# Residue-level notes on a two-helix minibinder against a Listeriaceae HD/PDEase domain protein

## The starting complex

The target is an HD/PDEase domain-containing protein from Listeriaceae. HD domains take their name from conserved histidine and aspartate residues that typically hold a catalytic metal ion.

Target sequence: MDNQMLDKAKVYIQKKFADEKTGHDWYHIDRVYKMAVFLQSKEGGNLMLIKMAALFHDFADSKLNSDPTQAGQVMEDWFRSHGLTEDEVQNISSIIENVSFSHGKSKQAKLDVESKIVQDADRLDAIGAIGIARCFTYGGVKGRYIYNLKNMEGSSIQHFYDKLLLIKDKIQTDTARPIAHTRHEALVSFLNTLENECNIQF

The binder is an 85-residue minibinder.

Starting binder sequence: MSELLEEYLALMESVLKIMKKALEELPGEDSAEYKAYFAVQADWIQRIIAKAKQQLSPEDFKEFIRISREDAKALGLPDFFKNAL

Here is the predicted structure of the unmutated complex.
Amino acid sequence: MDNQMLDKAKVYIQKKFADEKTGHDWYHIDRVYKMAVFLQSKEGGNLMLIKMAALFHDFADSKLNSDPTQAGQVMEDWFRSHGLTEDEVQNISSIIENVSFSHGKSKQAKLDVESKIVQDADRLDAIGAIGIARCFTYGGVKGRYIYNLKNMEGSSIQHFYDKLLLIKDKIQTDTARPIAHTRHEALVSFLNTLENECNIQF
Amino acid sequence: MSELLEEYLALMESVLKIMKKALEELPGEDSAEYKAYFAVQADWIQRIIAKAKQQLSPEDFKEFIRISREDAKALGLPDFFKNAL
Repeated sequence: MDNQMLDKAKVYIQKKFADEKTGHDWYHIDRVYKMAVFLQSKEGGNLMLIKMAALFHDFADSKLNSDPTQAGQVMEDWFRSHGLTEDEVQNISSIIENVSFSHGKSKQAKLDVESKIVQDADRLDAIGAIGIARCFTYGGVKGRYIYNLKNMEGSSIQHFYDKLLLIKDKIQTDTARPIAHTRHEALVSFLNTLENECNIQF
Repeated sequence: MSELLEEYLALMESVLKIMKKALEELPGEDSAEYKAYFAVQADWIQRIIAKAKQQLSPEDFKEFIRISREDAKALGLPDFFKNAL
């Protein structure tokens, strides 16, 4: 893997996600990529595996693909056609698989450092100011209430309590942990401000 | 009952039902996932109780606690309301 192949990967991913509007666009991938590179600089691990896994981490996501298995095969074929060895293909695919599993479905006793880095980079993008914006963007696309006191299920505010407020506790790397705490504080501050504006407790 | 009381009752009922369903889908109660989820929900429930006490009349707050306590019991959830009055 070299920088020329990486540049081709960036172009390919930019094109694939050009029209995505659910908050899983190229700019999400770019933030995850940049955060993953930063985390690697402190935590170590194979930089090119991390870069590639970050770029492709949403490629075969079931929320974005009608046939995730075929999407995964297309991704691996792309790797092979650009000169990646079978070991490199499997290593990147394994990291992506670890990132895309829900915490309730894919409990691995131990993750490699590359998987921890990409997973943490992705989790960090779900919280803080950008995570708040993404939460309501996704909710709008799905026709969700911001909140509805008679029906909180599925609302965007319920999503804070179902998922976002738990993310800081799932962070795996020492470098990401203080960043997650700061971004978590942004979630709490937003809820407090919204509570005051709406004059009711969320 | 007052409109504000109805809103607090609906909110608490929704939170408790969603919590019960989610806890059934999580690993056992000794797991880190279960404990973290429970702590977030328990804190939220306590903040709802505190706000309801601030905003409801004393009579309406007693009714809120009575009904919500029954709802939690029916769902097999802990008595979050034990010291609220």

Both the structures and the direction of every binding change described here are computed, and no measurement has confirmed them.

In the starting model, two binder helices lie against the target. Helix 1 runs along a target loop: E7 and L11 meet L149, A10 meets K150, S14 reaches M152, and I18 and K21 sit by E153. Helix 2 covers a target helix, with Y37 and V40 against L165 and L166, and Q41, W44 and R47 around Y161. Its far end, K51 and Q55, approaches Q201 and N199 near the target's C-terminus, where W44 also touches F202. The site is therefore mixed, with greasy patches at L149, M152, L165, L166 and F202 set among polar and charged groups.

Each variant below is compared with the parent sequence, meaning the best design so far.

## Helix 1 at the 149–153 loop

The first variant carries a single mutation, L11->E. In the parent sequence, the binder's L11 packs against the target's L149 and M152, and its backbone hydrogen-bonds with the backbone of L149. The mutation is predicted to weaken binding to the target by a large margin, so the parent sequence stands. The model no longer places the binder with confidence, leaving no new contacts to read. A likely reason is that a negative charge is poorly suited to a spot lined by two hydrophobic side chains.

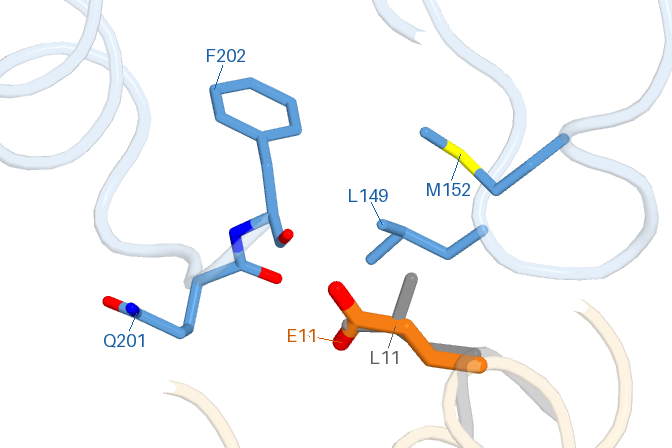
Close-up of L11->E, with the old side chain in gray, the new one in orange and target residues L149, M152, Q201 and F202 in blue. In every panel, a dashed line is a polar contact in that particular model; the text goes by what most predictions agree on, which may be fewer bonds.

The second variant is L11->T/A36->P. L11 has the contacts just described, while A36, in helix 2, only grazes the target's L166 and D169. The pair is expected to make the binder less sticky toward the target, a plain loss, and the parent sequence is kept. Again the predicted complex is too uncertain to interpret. Threonine offers less hydrophobic surface than leucine, and proline tends to disturb a helix; either could contribute, and the pair cannot separate them.

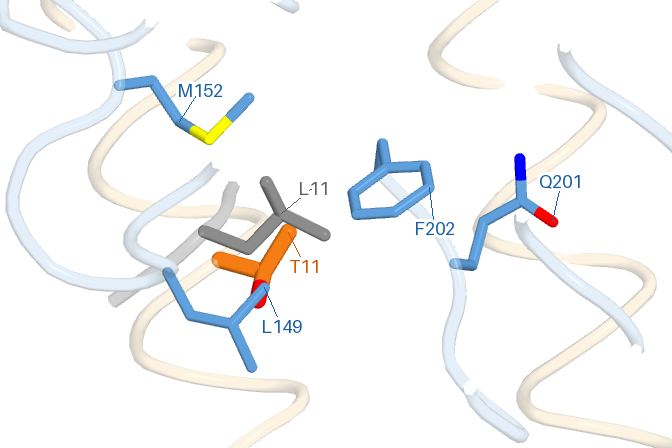
Close-up of L11->T beside target residues L149, M152, Q201 and F202.

## The E153 and Q201 edges

The next variant is I18->F/K51->M. I18, on helix 1, packs against the target's M152, E153 and Q158; K51, on helix 2, lies against Q201. For complex formation the computed consequence is a large loss, and the parent sequence is unchanged. No trustworthy arrangement emerges from the model. Phenylalanine is bulkier than isoleucine and methionine lacks lysine's charge, so either change may be responsible.

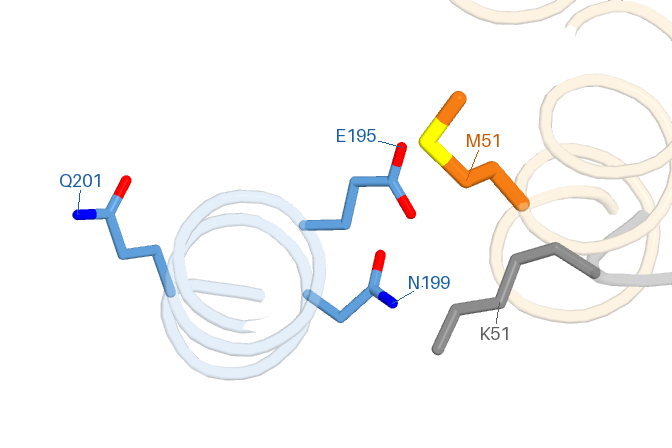
Close-up of K51->M beside target residues E195, N199 and Q201.

K51->L then tests position 51 alone, replacing the same lysine that rests on Q201. This mutation is predicted to weaken binding to the target strongly, and it is not carried forward. The binder's placement is once more unreliable. Like methionine, leucine removes the positive charge, which probably suits the polar surroundings of Q201 better than a purely hydrophobic side chain does.

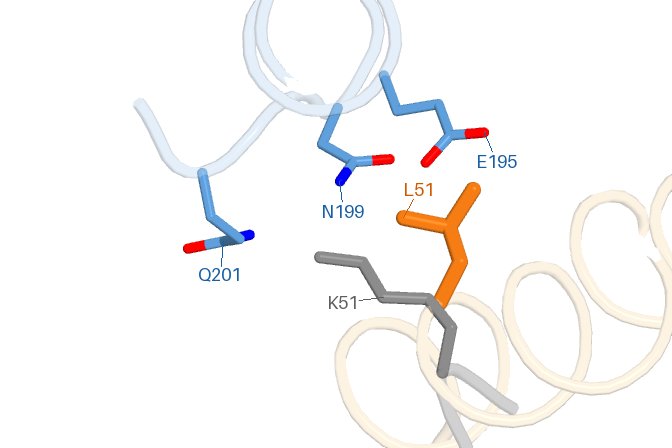
Close-up of K51->L beside target residues E195, N199 and Q201.

The following variant is I18->L/A36->E. It changes the isoleucine that touches M152, E153 and Q158, together with the alanine that lightly meets L166 and D169. The computed binder is less sticky toward the target, a plain loss, and the parent sequence remains. With no dependable pose, the contacts cannot say why. One candidate is charge repulsion between a glutamate at 36 and the target's D169, though the altered shape at 18 may matter as well.

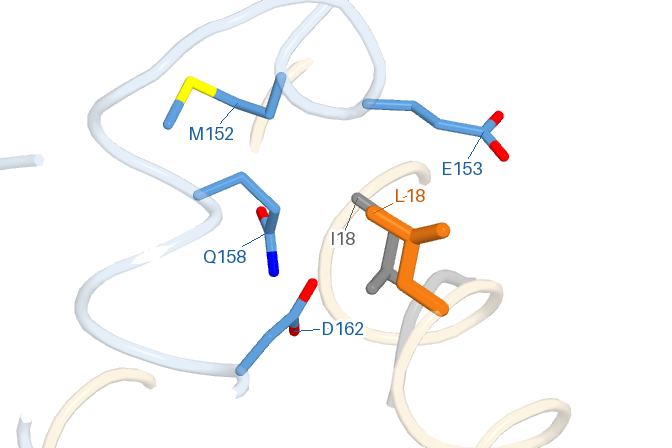
Close-up of I18->L beside target residues M152, E153, Q158 and D162.

## From L149 to D169

The next variant is E7->N/A36->S. E7 packs against the target's L149 near the start of helix 1, and A36 makes its slight contact with L166 and D169. The predicted consequence for complex formation is a plain gain, and this variant becomes the parent sequence. S36 now hydrogen-bonds to D169, whereas N7 only brushes L149. Elsewhere, S14 packs on N151, W44 hydrogen-bonds to Q158 and R47 hydrogen-bonds to N192, while W44 gives up its contacts with F202. The new bond to D169 is a plausible source of the gain, but the two mutations are not separated.

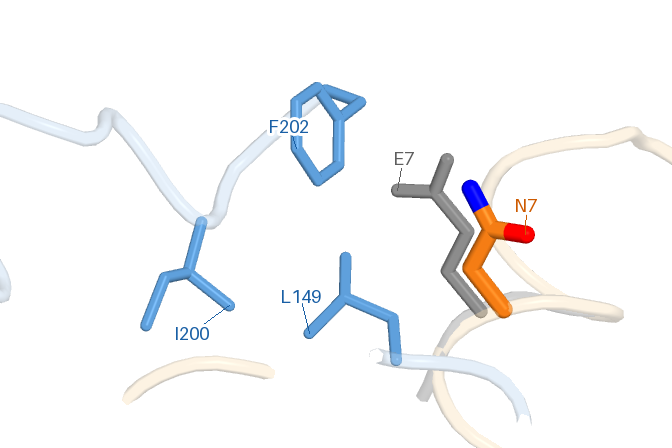
Close-up of E7->N beside target residues L149, I200 and F202.

S14->A comes next. In the new parent sequence, S14 packs against N151, and its side chain hydrogen-bonds to the backbone of M152. The mutation is predicted to leave binding to the target essentially unchanged, so the parent sequence stays. A14 loses that hydrogen bond but packs on M152, and W44 regains its contacts with F202 while losing its hydrogen bond to Q158. The small hydrophobic contact may offset the lost polar one.

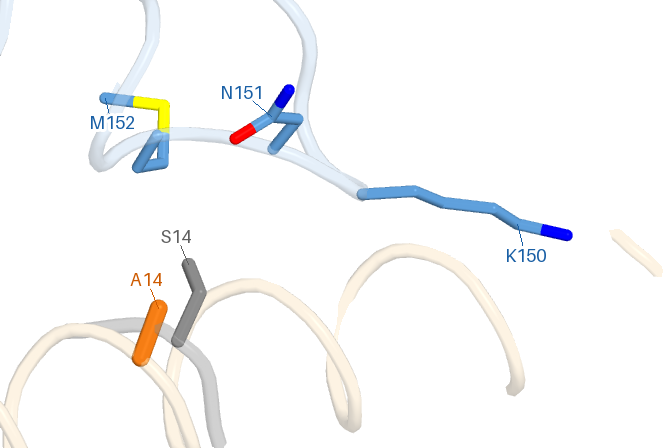
Close-up of S14->A beside target residues K150, N151 and M152.

The next variant is S14->E/R47->N. It alters the same serine, together with R47 on helix 2, which hydrogen-bonds to the target's N192 and forms a salt bridge with E195. The binder is modelled as much less sticky toward the target, and the parent sequence is retained. No confident complex is available for inspection. Asparagine cannot form the salt bridge to E195, and glutamate is larger than serine and charged; the two effects cannot be told apart.

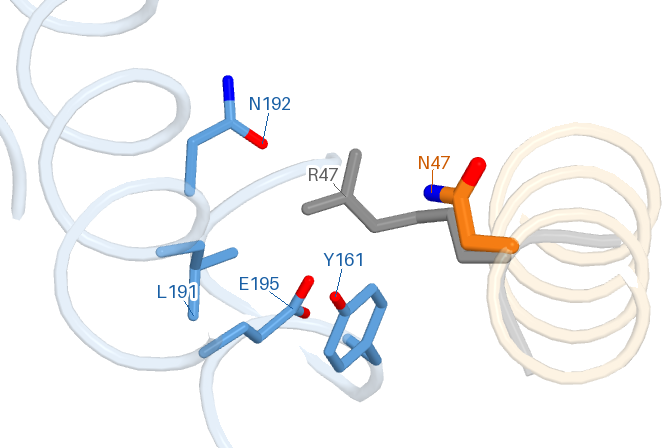
Close-up of R47->N, laid onto the earlier design's pose, beside target residues Y161, L191, N192 and E195.

N7->H revisits position 7, where the parent's asparagine has only a marginal contact with L149. The computed consequence for complex formation is a plain loss, and N7 is kept. H7 skims both L149 and K150, so the contacts alone do not explain the result. The bulkier aromatic ring may simply be harder to accommodate there.

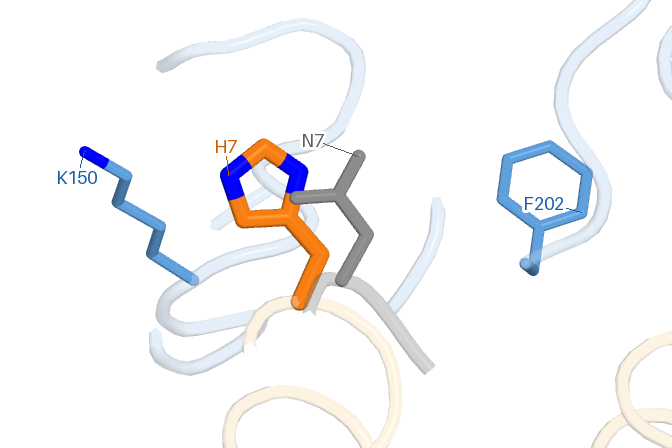
Close-up of N7->H beside target residues K150 and F202.

## Helix 2 along Y161 and L166

V40->N targets the middle of helix 2, where V40 packs against the target's Y161, L165 and L166. The mutation is predicted to weaken binding to the target greatly, and the parent sequence holds. The model gives no firm placement for the variant. A polar amide is probably a poor partner for the two leucines.

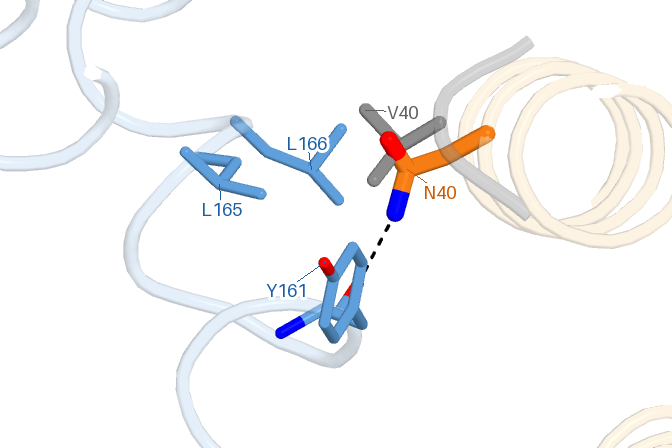
Close-up of V40->N beside target residues Y161, L165 and L166.

Q41->N shortens the neighboring side chain, which hydrogen-bonds to the backbone of Y161. The variant is computed to be no more or less sticky toward the target, to within a small difference, and the parent sequence is left as it is. N41 makes the same hydrogen bond, which fits the neutral outcome. Around it, contacts reshuffle: K51 packs on Q201 and W44 on F202, while the backbone hydrogen bond between L11 and L149 disappears.

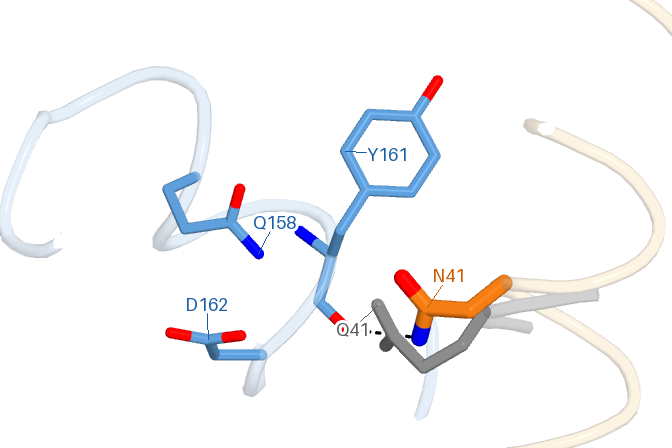
Close-up of Q41->N beside target residues Q158, Y161 and D162.

The next variant is P27->N/V40->A. P27 sits in the loop between the helices and has no steady target contact; V40 again covers Y161, L165 and L166. The expected consequence for complex formation is a large loss, and neither mutation is carried forward. The pose is too uncertain to read. Alanine stays nonpolar but fills less space than valine, which may leave the leucine patch poorly covered, although a contribution from the loop mutation cannot be excluded.

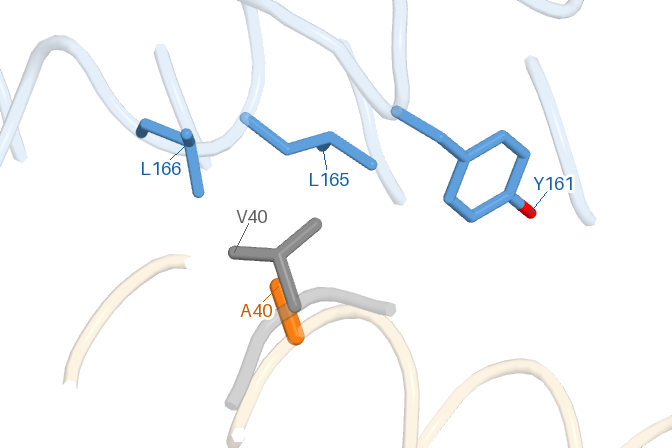
Close-up of V40->A beside target residues Y161, L165 and L166.

## The C-terminal loop and its neighbors

Q55->L lies near the end of helix 2, where the parent's Q55 has only a faint contact with F202. The mutation is predicted to strengthen binding to the target plainly, and it enters the parent sequence. L55 now packs on N199, while L11 loses its packing on L149. Leucine's larger hydrophobic surface, in place of a polar group with little to do, is a reasonable explanation.

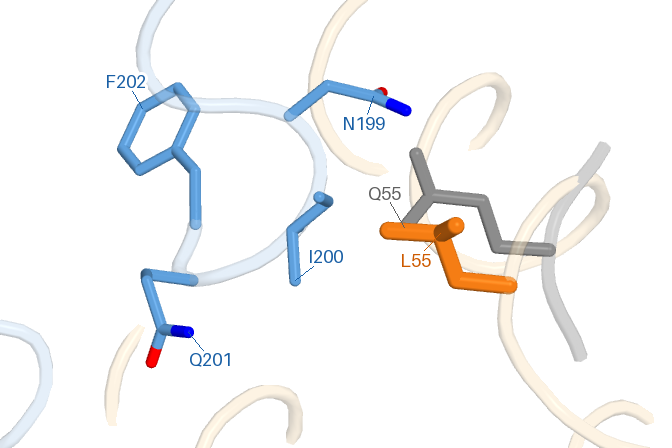
Close-up of Q55->L beside target residues N199, I200, Q201 and F202.

Q41->R returns to the glutamine that hydrogen-bonds to the Y161 backbone. The variant is modelled as far less sticky toward the target, so Q41 remains. R41 forms a salt bridge with D162 but no longer makes the bond to Y161. The lost hydrogen bond may matter more than the new charge pair, an idea that agrees with asparagine's neutral result at this position.

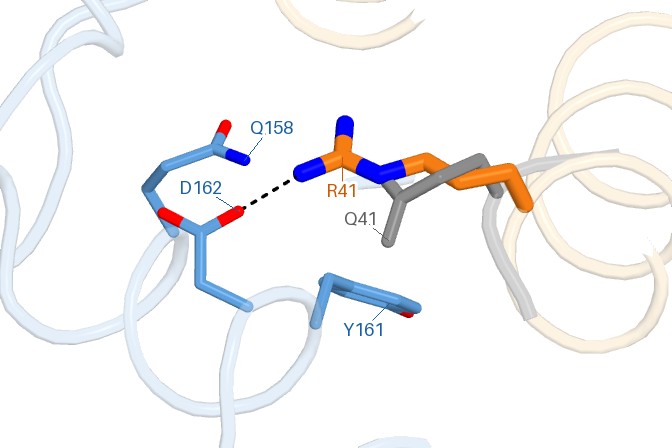
Close-up of Q41->R beside target residues Q158, Y161 and D162.

N7->A trims the asparagine that, in the current parent sequence, packs on L149 and hydrogen-bonds to K150. For complex formation the predicted consequence is a plain loss, and N7 stays. A7 keeps only a glancing touch on L149. Alanine cannot replace the side-chain hydrogen bond, which probably accounts for at least part of the difference.

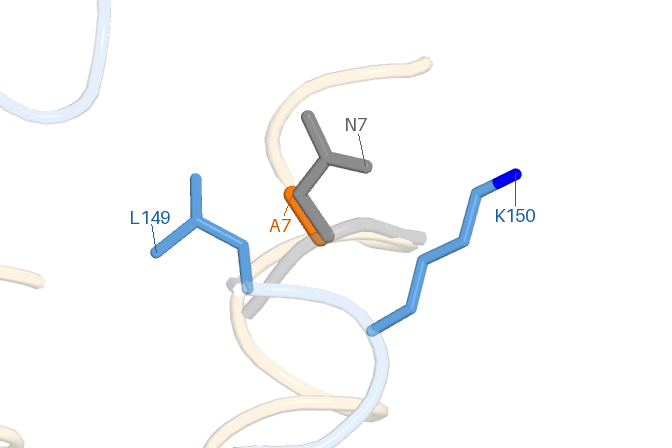
Close-up of N7->A beside target residues L149 and K150.

The next variant is L11->R/E33->P. L11 packs on M152 and pairs through its backbone with L149; E33, in helix 2, has no steady target contact in this parent sequence. The pair is predicted to weaken binding to the target severely, and the parent sequence is maintained. No reliable pose is found. A charged arginine suits the hydrophobic spot poorly, and proline may disrupt helix 2, so the blame cannot be assigned.

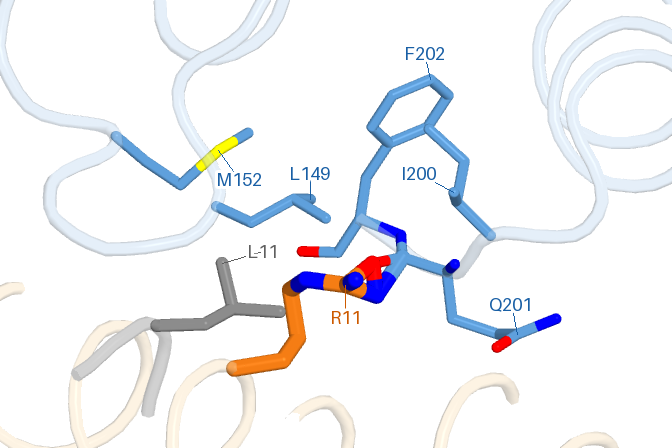
Close-up of L11->R beside target residues L149, M152, I200, Q201 and F202.

W44->R replaces the tryptophan that packs on Y161 and F202 and hydrogen-bonds to Q158. The binder is computed to be much stickier toward the target, and the variant becomes the parent sequence. R44 keeps all of those contacts and adds a side-chain hydrogen bond to the backbone of F202. Arginine's long, polar side chain plausibly serves this mixed spot better, though one added bond does not obviously explain so large a change.

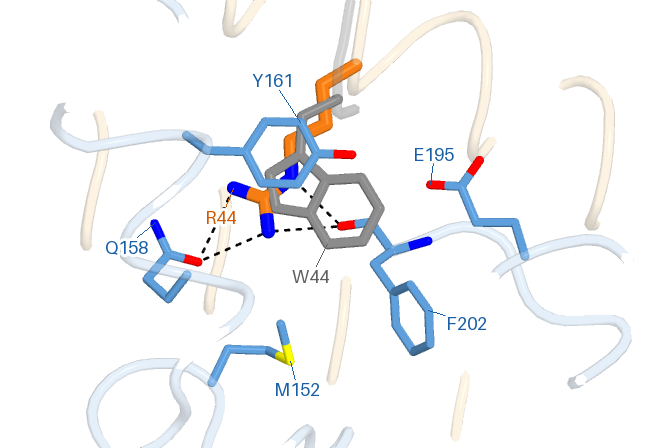
Close-up of W44->R beside target residues M152, Q158, Y161, E195 and F202.

## The resulting sequence

The best design overall combines E7->N, A36->S, Q55->L and W44->R, and is predicted to bind far better than the starting design. Whether it binds in reality is unknown.

Final binder sequence: MSELLENYLALMESVLKIMKKALEELPGEDSAEYKSYFAVQADRIQRIIAKAKQLLSPEDFKEFIRISREDAKALGLPDFFKNAL

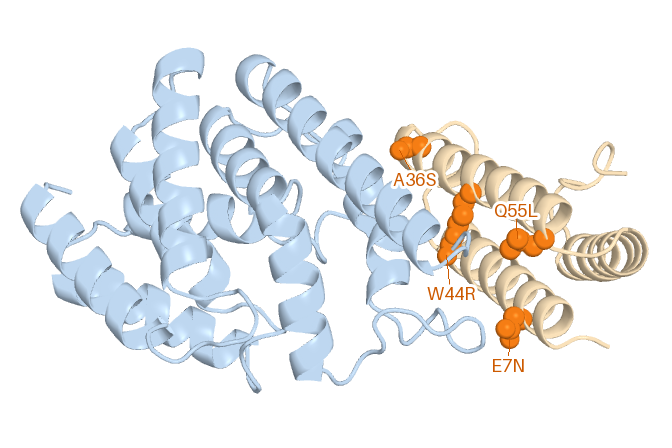
The whole final complex, with the target in pale blue, the binder in pale orange and the side chains that differ from the start shown as orange spheres.

## What this target wants from a binder

The predictions favor a binder whose hydrophobic and polar side chains follow the target's own pattern. On helix 1, position 11 should stay leucine, facing L149 and M152. Glutamate alone is strongly unfavorable there, and the threonine and arginine variants also lose, though each came with a proline elsewhere. Position 7 favors asparagine over histidine or alanine. Position 14 accepts serine or alanine about equally; glutamate was tried only alongside a change at 47.

On helix 2, position 40 needs a hydrophobic side chain against L165 and L166. Asparagine fails clearly, and alanine may be too small. Position 41 wants a side chain that hydrogen-bonds to the Y161 backbone, which glutamine and asparagine both do; arginine's salt bridge to D162 is no substitute. Position 44 favors arginine, which joins Q158, Y161 and F202.

Toward the C-terminal loop, position 51 favors lysine, near N199 and Q201, over leucine and probably methionine. Position 55 favors leucine against N199, so a greasy side chain that hurts at one position can help one helical turn away.

Other lessons stay tentative. Serine at 36, bonded to D169, appears in a favorable pair, while glutamate and proline there appear only in unfavorable ones. Isoleucine at 18 and arginine at 47 are best kept, but neither has been tested alone. Overall, the predictions advise against placing charge on the leucine patches, giving up the Y161 backbone bond, or putting proline within helix 2.